Student: The target is a PilZ domain-containing protein from an Acidobacteriota bacterium, perhaps just one domain of it, and the binder is a nanobody.

Target sequence: MQLPEYGEWNDPISTRRSKRIETDVLIEVRGEDFAYAGETVRVSLHGALIRTSAPLQLGTPVTVYVHRTGKSAQAHIVSVVHDTGSRYGIELDHPSNIWGVTATPVDWKVC

Starting nanobody: DVQLQASGGGSVQAGGSLRLSCVASQNVFSLGAAGWYRQVPGSQRERVALIYRRKIEYAGSVEGRFTISRDNAKNSIYLQMNNLKPEDSAVYYCRALFRRDYWGQGTQVTVSS

Backbone model:
């Protein structure tokens, strides 16, 4: 039996983090010398599962820009999810609703 | 490197139509995001339309009037602009986002009352 790749985004029943909302939001993923388009699959206050053609590695720091809201945040790669597309779990350095979710779950709180 | 060439701008009366074209020197539009932005002097460049994979987003001010499309065989994107208004006057820039940002040189659109 093969263990799946795990990160905080591969924990299907975690209730210790903010609730995850399925939303398809266009983003940009930028590093020091690269810029790629992407989209979200699910988001939370702490991060996202994203799809992008960027060749990202665990721990890679990125800036995520959300087209719909015009907001950016610093993040890093916390998991790599292999399937028919390149998907990555990212964690925001500081929890934030950059995604434009308006009917936020009650556990989405930021200072 | 990758060069984007925008064309199709011009002058038109309000209510008219124009079609902008942008050709890339390499296959970047199918691999990344592609879009159109516009800028009037003294203002920031604003997003008009963006296409990535199967998803398209428009600025609210142009939705229903403008249509972005992509032709991967020609390495091109287009912006069909219908029911043009004077406030649509601007320099229009095409953009590709794959590995880095690429911008066209711009094409002027002028809409008179």
């Amino acid at each position: 039996m093969q263990l799946p790749e795990y990160g905080e985004w591969n924990d299907p029943i975690s209730t210790r983090r903010s609730k995850r909302i399925e939303t398809d939001v266009l983003i940009e993923v930028r590093g020091e010398d690269f810029a790629y388009a992407g989209e979200t699959v699910r988001v939370s206050l702490h991060g996202a599962l994203i799809r992008t053609s960027a060749p990202l590695q665990l721990g890679t720091p990125v800036t995520v820009y959300v087209h719909r809201t015009g907001k950016s945040a610093q993040a890093h790669i916390v998991s790599v999810v292999h399937d028919t597309g390149s998907r990555y779990g990212i964690e925001l350095d500081h929890p934030s609703n950059i995604w434009g979710v308006t009917a936020t779950p009650v556990d989405w709180k930021v200072c | 490197d990758v060069q984007l060439q925008a064309s199709g701008g011009g002058s038109v009366q309000a209510g008219g139509s124009l079609r902008l074209s942008c050709v890339a020197s390499q296959n970047v539009f199918s691999l990344g995001a592609a879009g159109w932005y516009r800028q009037v002097p003294g203002s920031q460049r604003e997003r008009v339309a963006l296409i990535y994979r199967r998803k398209i987003e428009y600025a609210g001010s142009v939705e229903g009037r403008f249509t972005i499309s992509r032709d991967n065989a020609k390495n091109s994107i287009y912006l069909q602009m219908n029911n043009l208004k004077p406030e649509d006057s601007a320099v229009y820039y095409c953009r590709a986002l794959f590995r880095r940002d690429y911008w066209g040189q711009g094409t002027q659109v002028t809409v008179s009352s």

Where do they meet?

Tutor: Mainly on target strands carrying Asp24, Leu26, Glu28, Arg30 and the stretch from Phe34 to Glu39, with His67 in a nearby loop. Every structure and outcome here is computed, not measured. Numbering is sequential along each chain, without an antibody scheme.

Student: The starting nanobody is our first reference. How would F98N/D101N change its interaction with the target?

Tutor: It is predicted to weaken it. In the binder's CDR3, Phe98 rests against target Tyr36 and Asp101 forms a salt bridge with target Arg30. The neutral asparagines only graze the surface. Either loss could matter, and this step cannot separate them.

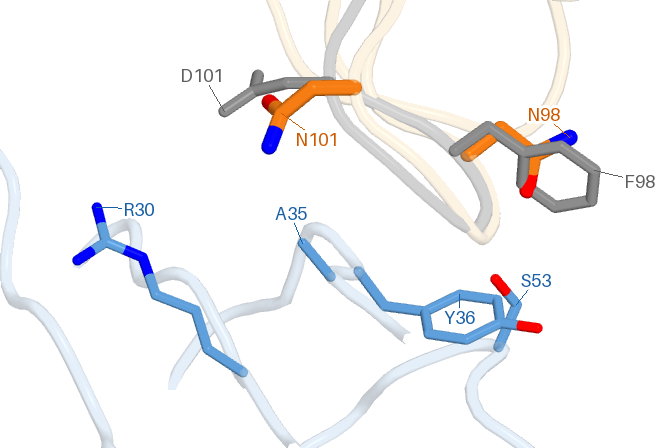
F98N/D101N near target Arg30, Ala35, Tyr36 and Ser53, with old side chains gray, new ones orange and target residues blue. Each close-up shows one of several predicted models, with close polar atoms joined by dashes; the description keeps to bonds found in a majority of the models.

Student: What does A33L/R95N do to the bound state?

Tutor: The modelled complex is stabilised. Ala33 in CDR1 hardly reaches target Ala37, whereas leucine contacts Leu26, Glu28, Ala37 and His67. In CDR3, Asn95 gives up arginine's salt bridge with target Glu28, but also removes a positive charge near target Arg30. Better filling and less repulsion may both contribute. The pair is carried forward as the new reference.

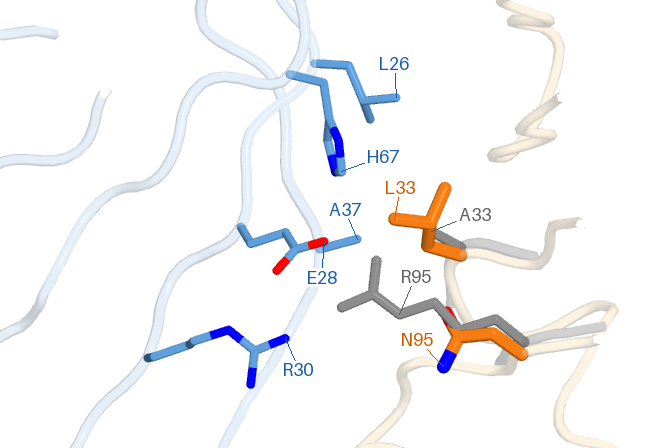
A33L/R95N beside target Leu26, Glu28, Arg30, Ala37 and His67.

Student: Which way does affinity move with L33W/K55I?

Tutor: Sharply downward in the prediction. Trp33 keeps leucine's contacts except target Leu26. In CDR2, Ile55 touches target Leu26 and Glu39 but loses lysine's salt bridge with Asp24. The ring may be too bulky, the charge may be missed, or both.

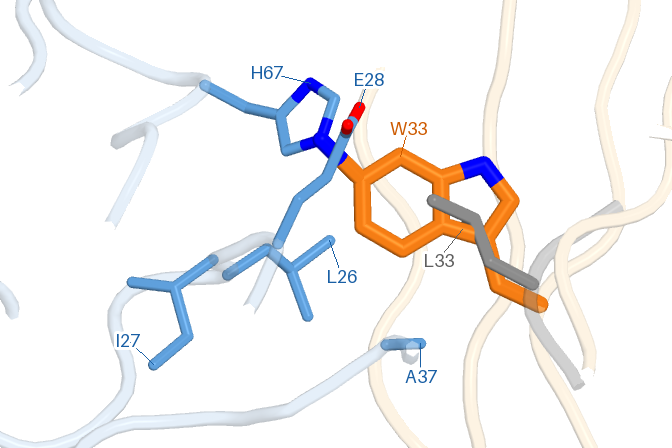
L33W beside target Leu26, Ile27, Glu28, Ala37 and His67.

Student: Does Y52T/R53K make the binder more or less effective?

Tutor: Less effective, by prediction. Tyr52 in CDR2 lies across target Leu26, Ala37 and Gly38, while the shorter threonine reaches only Leu26. Lys53 drops arginine's salt bridge with target Glu39, although binder Arg54 takes it over. That makes the lost ring a plausible cause, though it is not isolated.

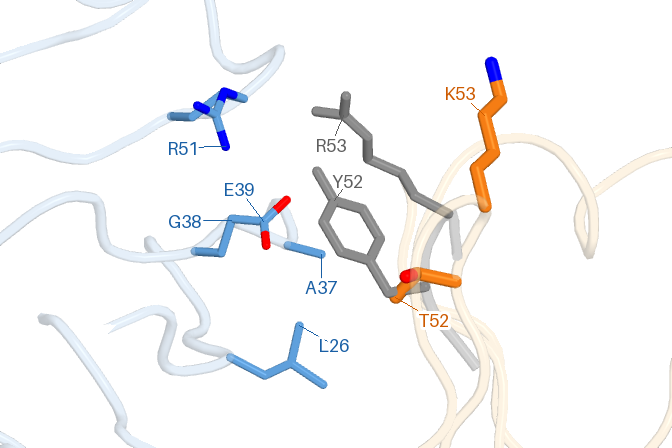
Y52T/R53K with target Leu26, Ala37, Gly38, Glu39 and Arg51.

Student: How does K55G/F98Q alter recognition of the target?

Tutor: Predicted recognition worsens greatly. Gly55 has no side chain to pair with target Asp24, and Gln98 leaves Tyr36. Binder Arg100 also loses its backbone hydrogen bond with target Ala35, so both CDR2 and CDR3 give up contacts.

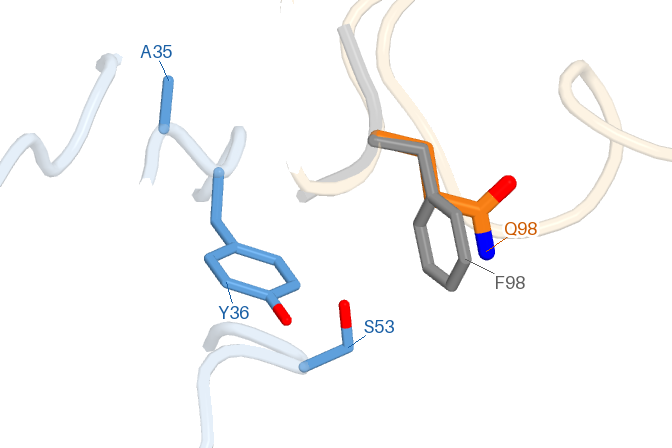
F98Q near target Ala35, Tyr36 and Ser53.

Student: How would Y52R/R99P affect the interaction?

Tutor: It is expected to weaken it severely, and no reliable pose emerges. In the reference, binder Arg99 touches target Tyr36 and bonds to Ala35 backbone to backbone. Proline lacks an amide hydrogen and restricts the loop, which could disrupt that pairing. Arg52 also puts a charge where a ring covered a largely nonpolar patch. Both explanations remain inferences.

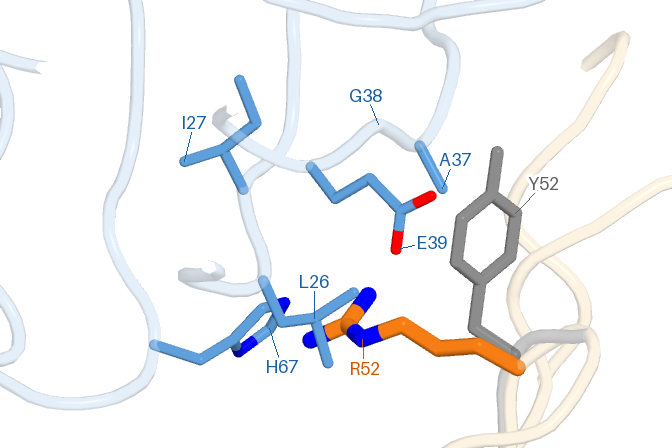
Y52R laid onto the reference pose, with target Leu26, Ile27, Ala37, Gly38, Glu39 and His67.

Student: What is the impact of L97F on the bound state?

Tutor: It is strongly destabilised in the model. Phenylalanine touches the same target residues as leucine does from this CDR3 position: Glu28, Ala35, Tyr36 and Ala37. But binder Leu33 leaves target Leu26, Phe98 leaves Tyr36, and Arg99 loses its backbone bond to Ala35. The larger ring seems to fit only by displacing its neighbours.

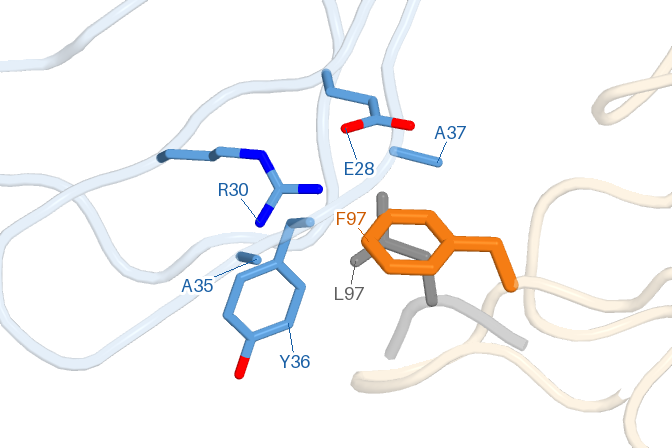
L97F against target Glu28, Arg30, Ala35, Tyr36 and Ala37.

Student: Where does affinity go with L33I?

Tutor: Predicted affinity falls. Isoleucine keeps target Leu26 and Ala37 but misses Glu28 and His67. It is leucine's size but branches closer to the backbone, so shape appears to matter as well as hydrophobicity.

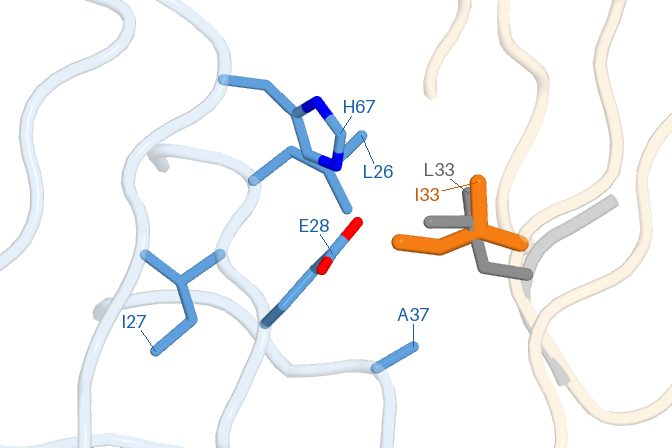
L33I beside target Leu26, Ile27, Glu28, Ala37 and His67.

Student: Is the binder more or less effective with Y52H/F98L?

Tutor: Far less effective, the prediction says. His52 retains tyrosine's contacts with target Leu26, Ala37 and Gly38, though with a smaller, more polar ring. Leu98 loses target Tyr36. The bridge from binder Lys55 to Asp24 and the backbone bond from Arg100 to Ala35 also disappear. This step alone cannot assign the blame.

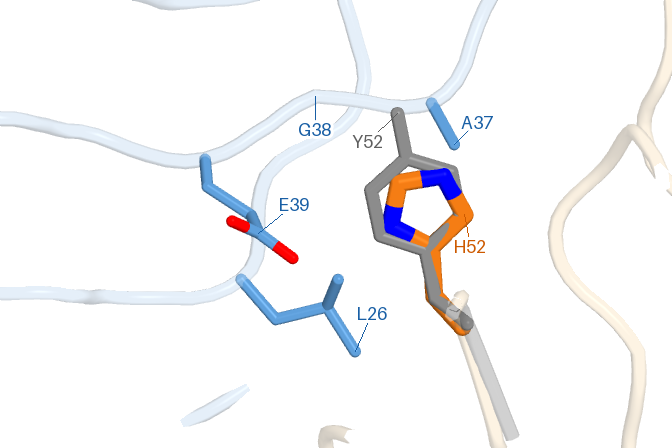
Y52H over target Leu26, Ala37, Gly38 and Glu39.

Student: What happens to recognition with Y52F/R100G?

Tutor: It is predicted to worsen. Phe52 keeps tyrosine's contacts and Gly100 keeps the backbone bond to target Ala35, though binder Phe98 slips off Tyr36. The missing hydroxyl or a more flexible CDR3 could be responsible, but the contacts don't settle it.

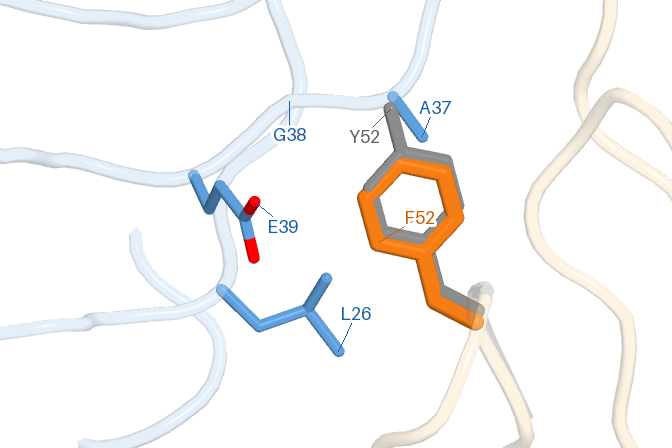
Y52F over target Leu26, Ala37, Gly38 and Glu39.

Student: How would E57I change the interaction?

Tutor: It would strengthen it, according to the prediction. This CDR2 position touches target Leu26 before and after, and a hydrocarbon side chain probably suits that leucine better than a charged one. Binder framework Arg47 gains hydrogen bonding to target His67, and Tyr52 reaches Glu39, while binder Leu33 loses His67 and Leu50 loses Leu26. E57I joins the reference.

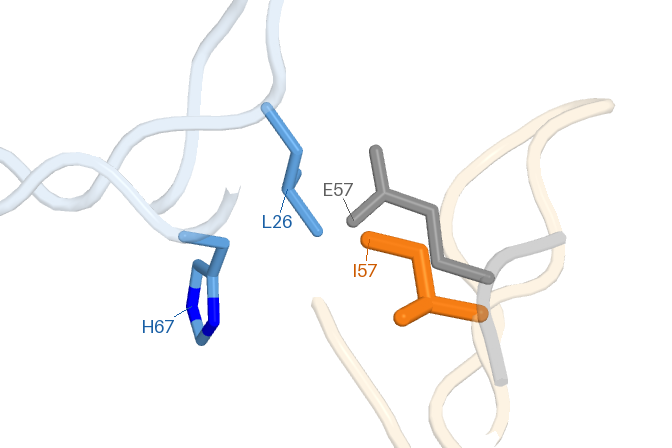
E57I with target Leu26 and His67.

Student: How does the bound state respond to F98L on its own?

Tutor: Its computed stability is essentially unaltered. Leucine gives up target Tyr36 and only brushes Ala35, so that ring contact looks dispensable here. This points toward His52 in the earlier Y52H/F98L result, although the reference has since changed. We keep Phe98.

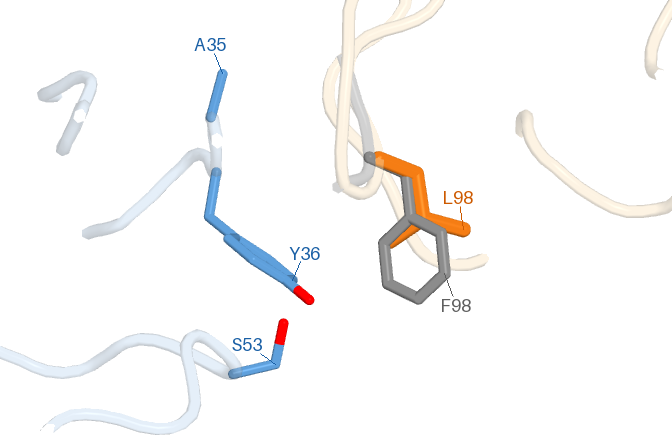
F98L near target Ala35, Tyr36 and Ser53.

Student: In which direction does Y52G/F98Y move affinity?

Tutor: Downward, as modelled. Tyr98 still sits against target Tyr36, but Gly52 abandons Leu26, Ala37, Gly38 and Glu39. Binder Arg53 and Lys55 lose their bridges to Glu39, while Arg54 pairs with it and Asp24. Removing the ring at position 52 is the likelier cause, perhaps cushioned by that rearrangement.

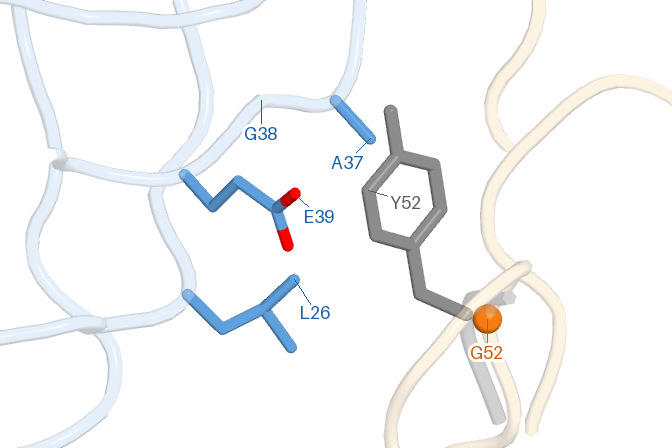
Y52G with target Leu26, Ala37, Gly38 and Glu39.

Student: Does R53Y change how effectively the binder binds?

Tutor: No, it is predicted to be about equally effective. Tyrosine makes no lasting target contact, and arginine's bridge to target Glu39 is gone. That bridge apparently adds little, perhaps because binder Lys55 also pairs with Glu39 in the reference. Arg53 stays.

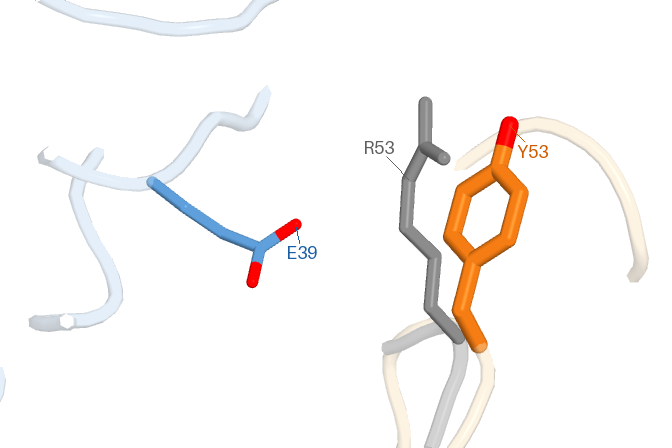
R53Y near target Glu39.

Student: How does L50I/L97G affect recognition?

Tutor: It worsens drastically in the prediction, with no dependable pose. In the reference, CDR2's Leu50 touches target His67, and Leu97 covers Glu28, Ala35 and Tyr36. Glycine would probably leave a gap and loosen CDR3, but isoleucine's different branching may contribute too.

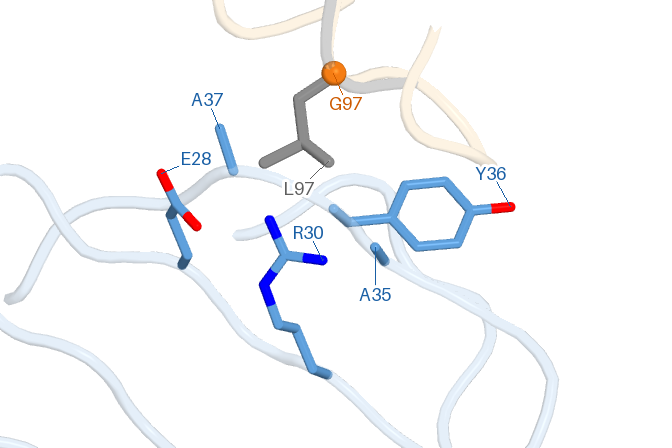
L97G laid onto the reference pose, with target Glu28, Arg30, Ala35, Tyr36 and Ala37.

Student: What would L50Y do to the interaction?

Tutor: It is expected to weaken it. Tyrosine still touches target His67, but binder Arg47 trades its hydrogen bonding there for packing against His67 and Tyr65 and a salt bridge with Glu28. The bigger ring may push Arg47 into a less useful position despite those new contacts.

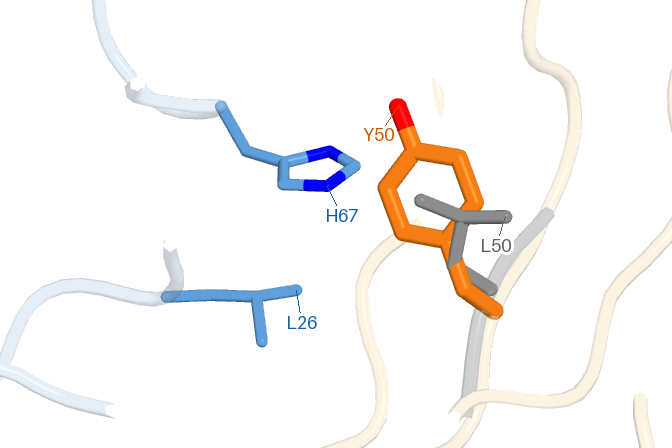
L50Y beside target Leu26 and His67.

Student: How would you characterise the bound state with F98G?

Tutor: Greatly destabilised, by prediction. Glycine loses target Tyr36 and scarcely meets Ala35, and binder Tyr52 loses Glu39. Leucine gave up Tyr36 without penalty, so that contact cannot be the whole explanation. More likely, glycine's flexibility makes CDR3 harder to hold in shape.

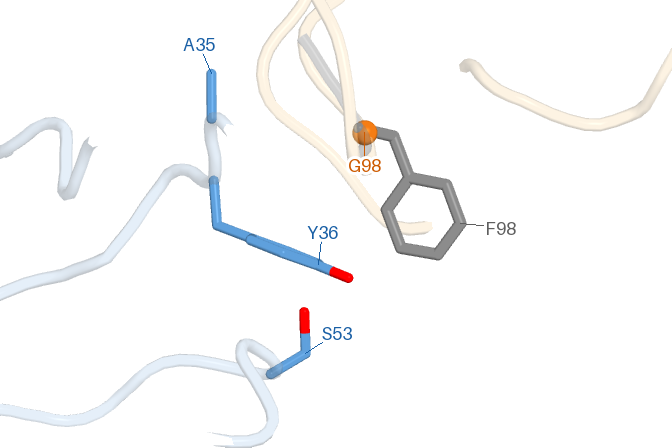
F98G near target Ala35, Tyr36 and Ser53.

Student: Which design comes out best overall?

Tutor: The one carrying A33L/E57I/R95N, which has a confidently modelled interface and is predicted to bind better than the start.

Final nanobody: DVQLQASGGGSVQAGGSLRLSCVASQNVFSLGLAGWYRQVPGSQRERVALIYRRKIIYAGSVEGRFTISRDNAKNSIYLQMNNLKPEDSAVYYCNALFRRDYWGQGTQVTVSS

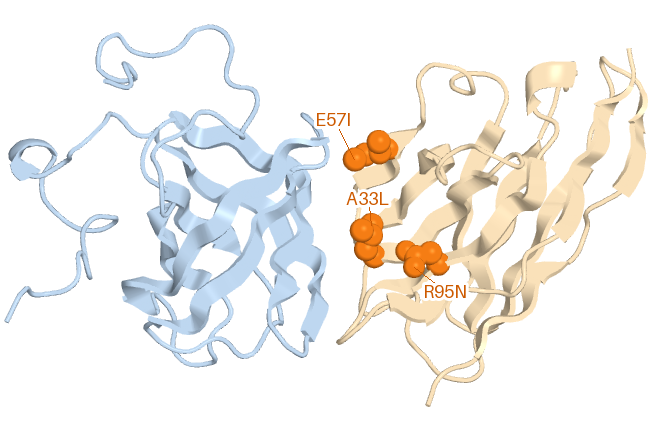
The final complex, with the target pale blue, the binder pale orange and side chains that differ from the start as orange spheres.

Student: So what does this target want from a binder?

Tutor: The predictions favor well-fitted nonpolar side chains around target Leu26 and Ala37: leucine at binder position 33, isoleucine at 57 and tyrosine at 52, though every replacement of Tyr52 came with another substitution. They favor leucine over larger rings at 50 and 97, and over isoleucine at 33.

In CDR3, they favor keeping the backbone bonds from positions 99 and 100 to target Ala35, with phenylalanine or leucine at 98. Avoid glycine at 98, and treat glycine at 97 and proline at 99 as suspect.

Among the charges, Lys55 facing target Asp24 and Asp101 facing Arg30 look worth keeping, though neither was changed alone, as does Arg47's hydrogen bonding to His67. The bridge from Arg53 is dispensable, and the best design does without Arg95's. Here, predicted binding seems to depend more on shape and a steady CDR3 than on collecting salt bridges.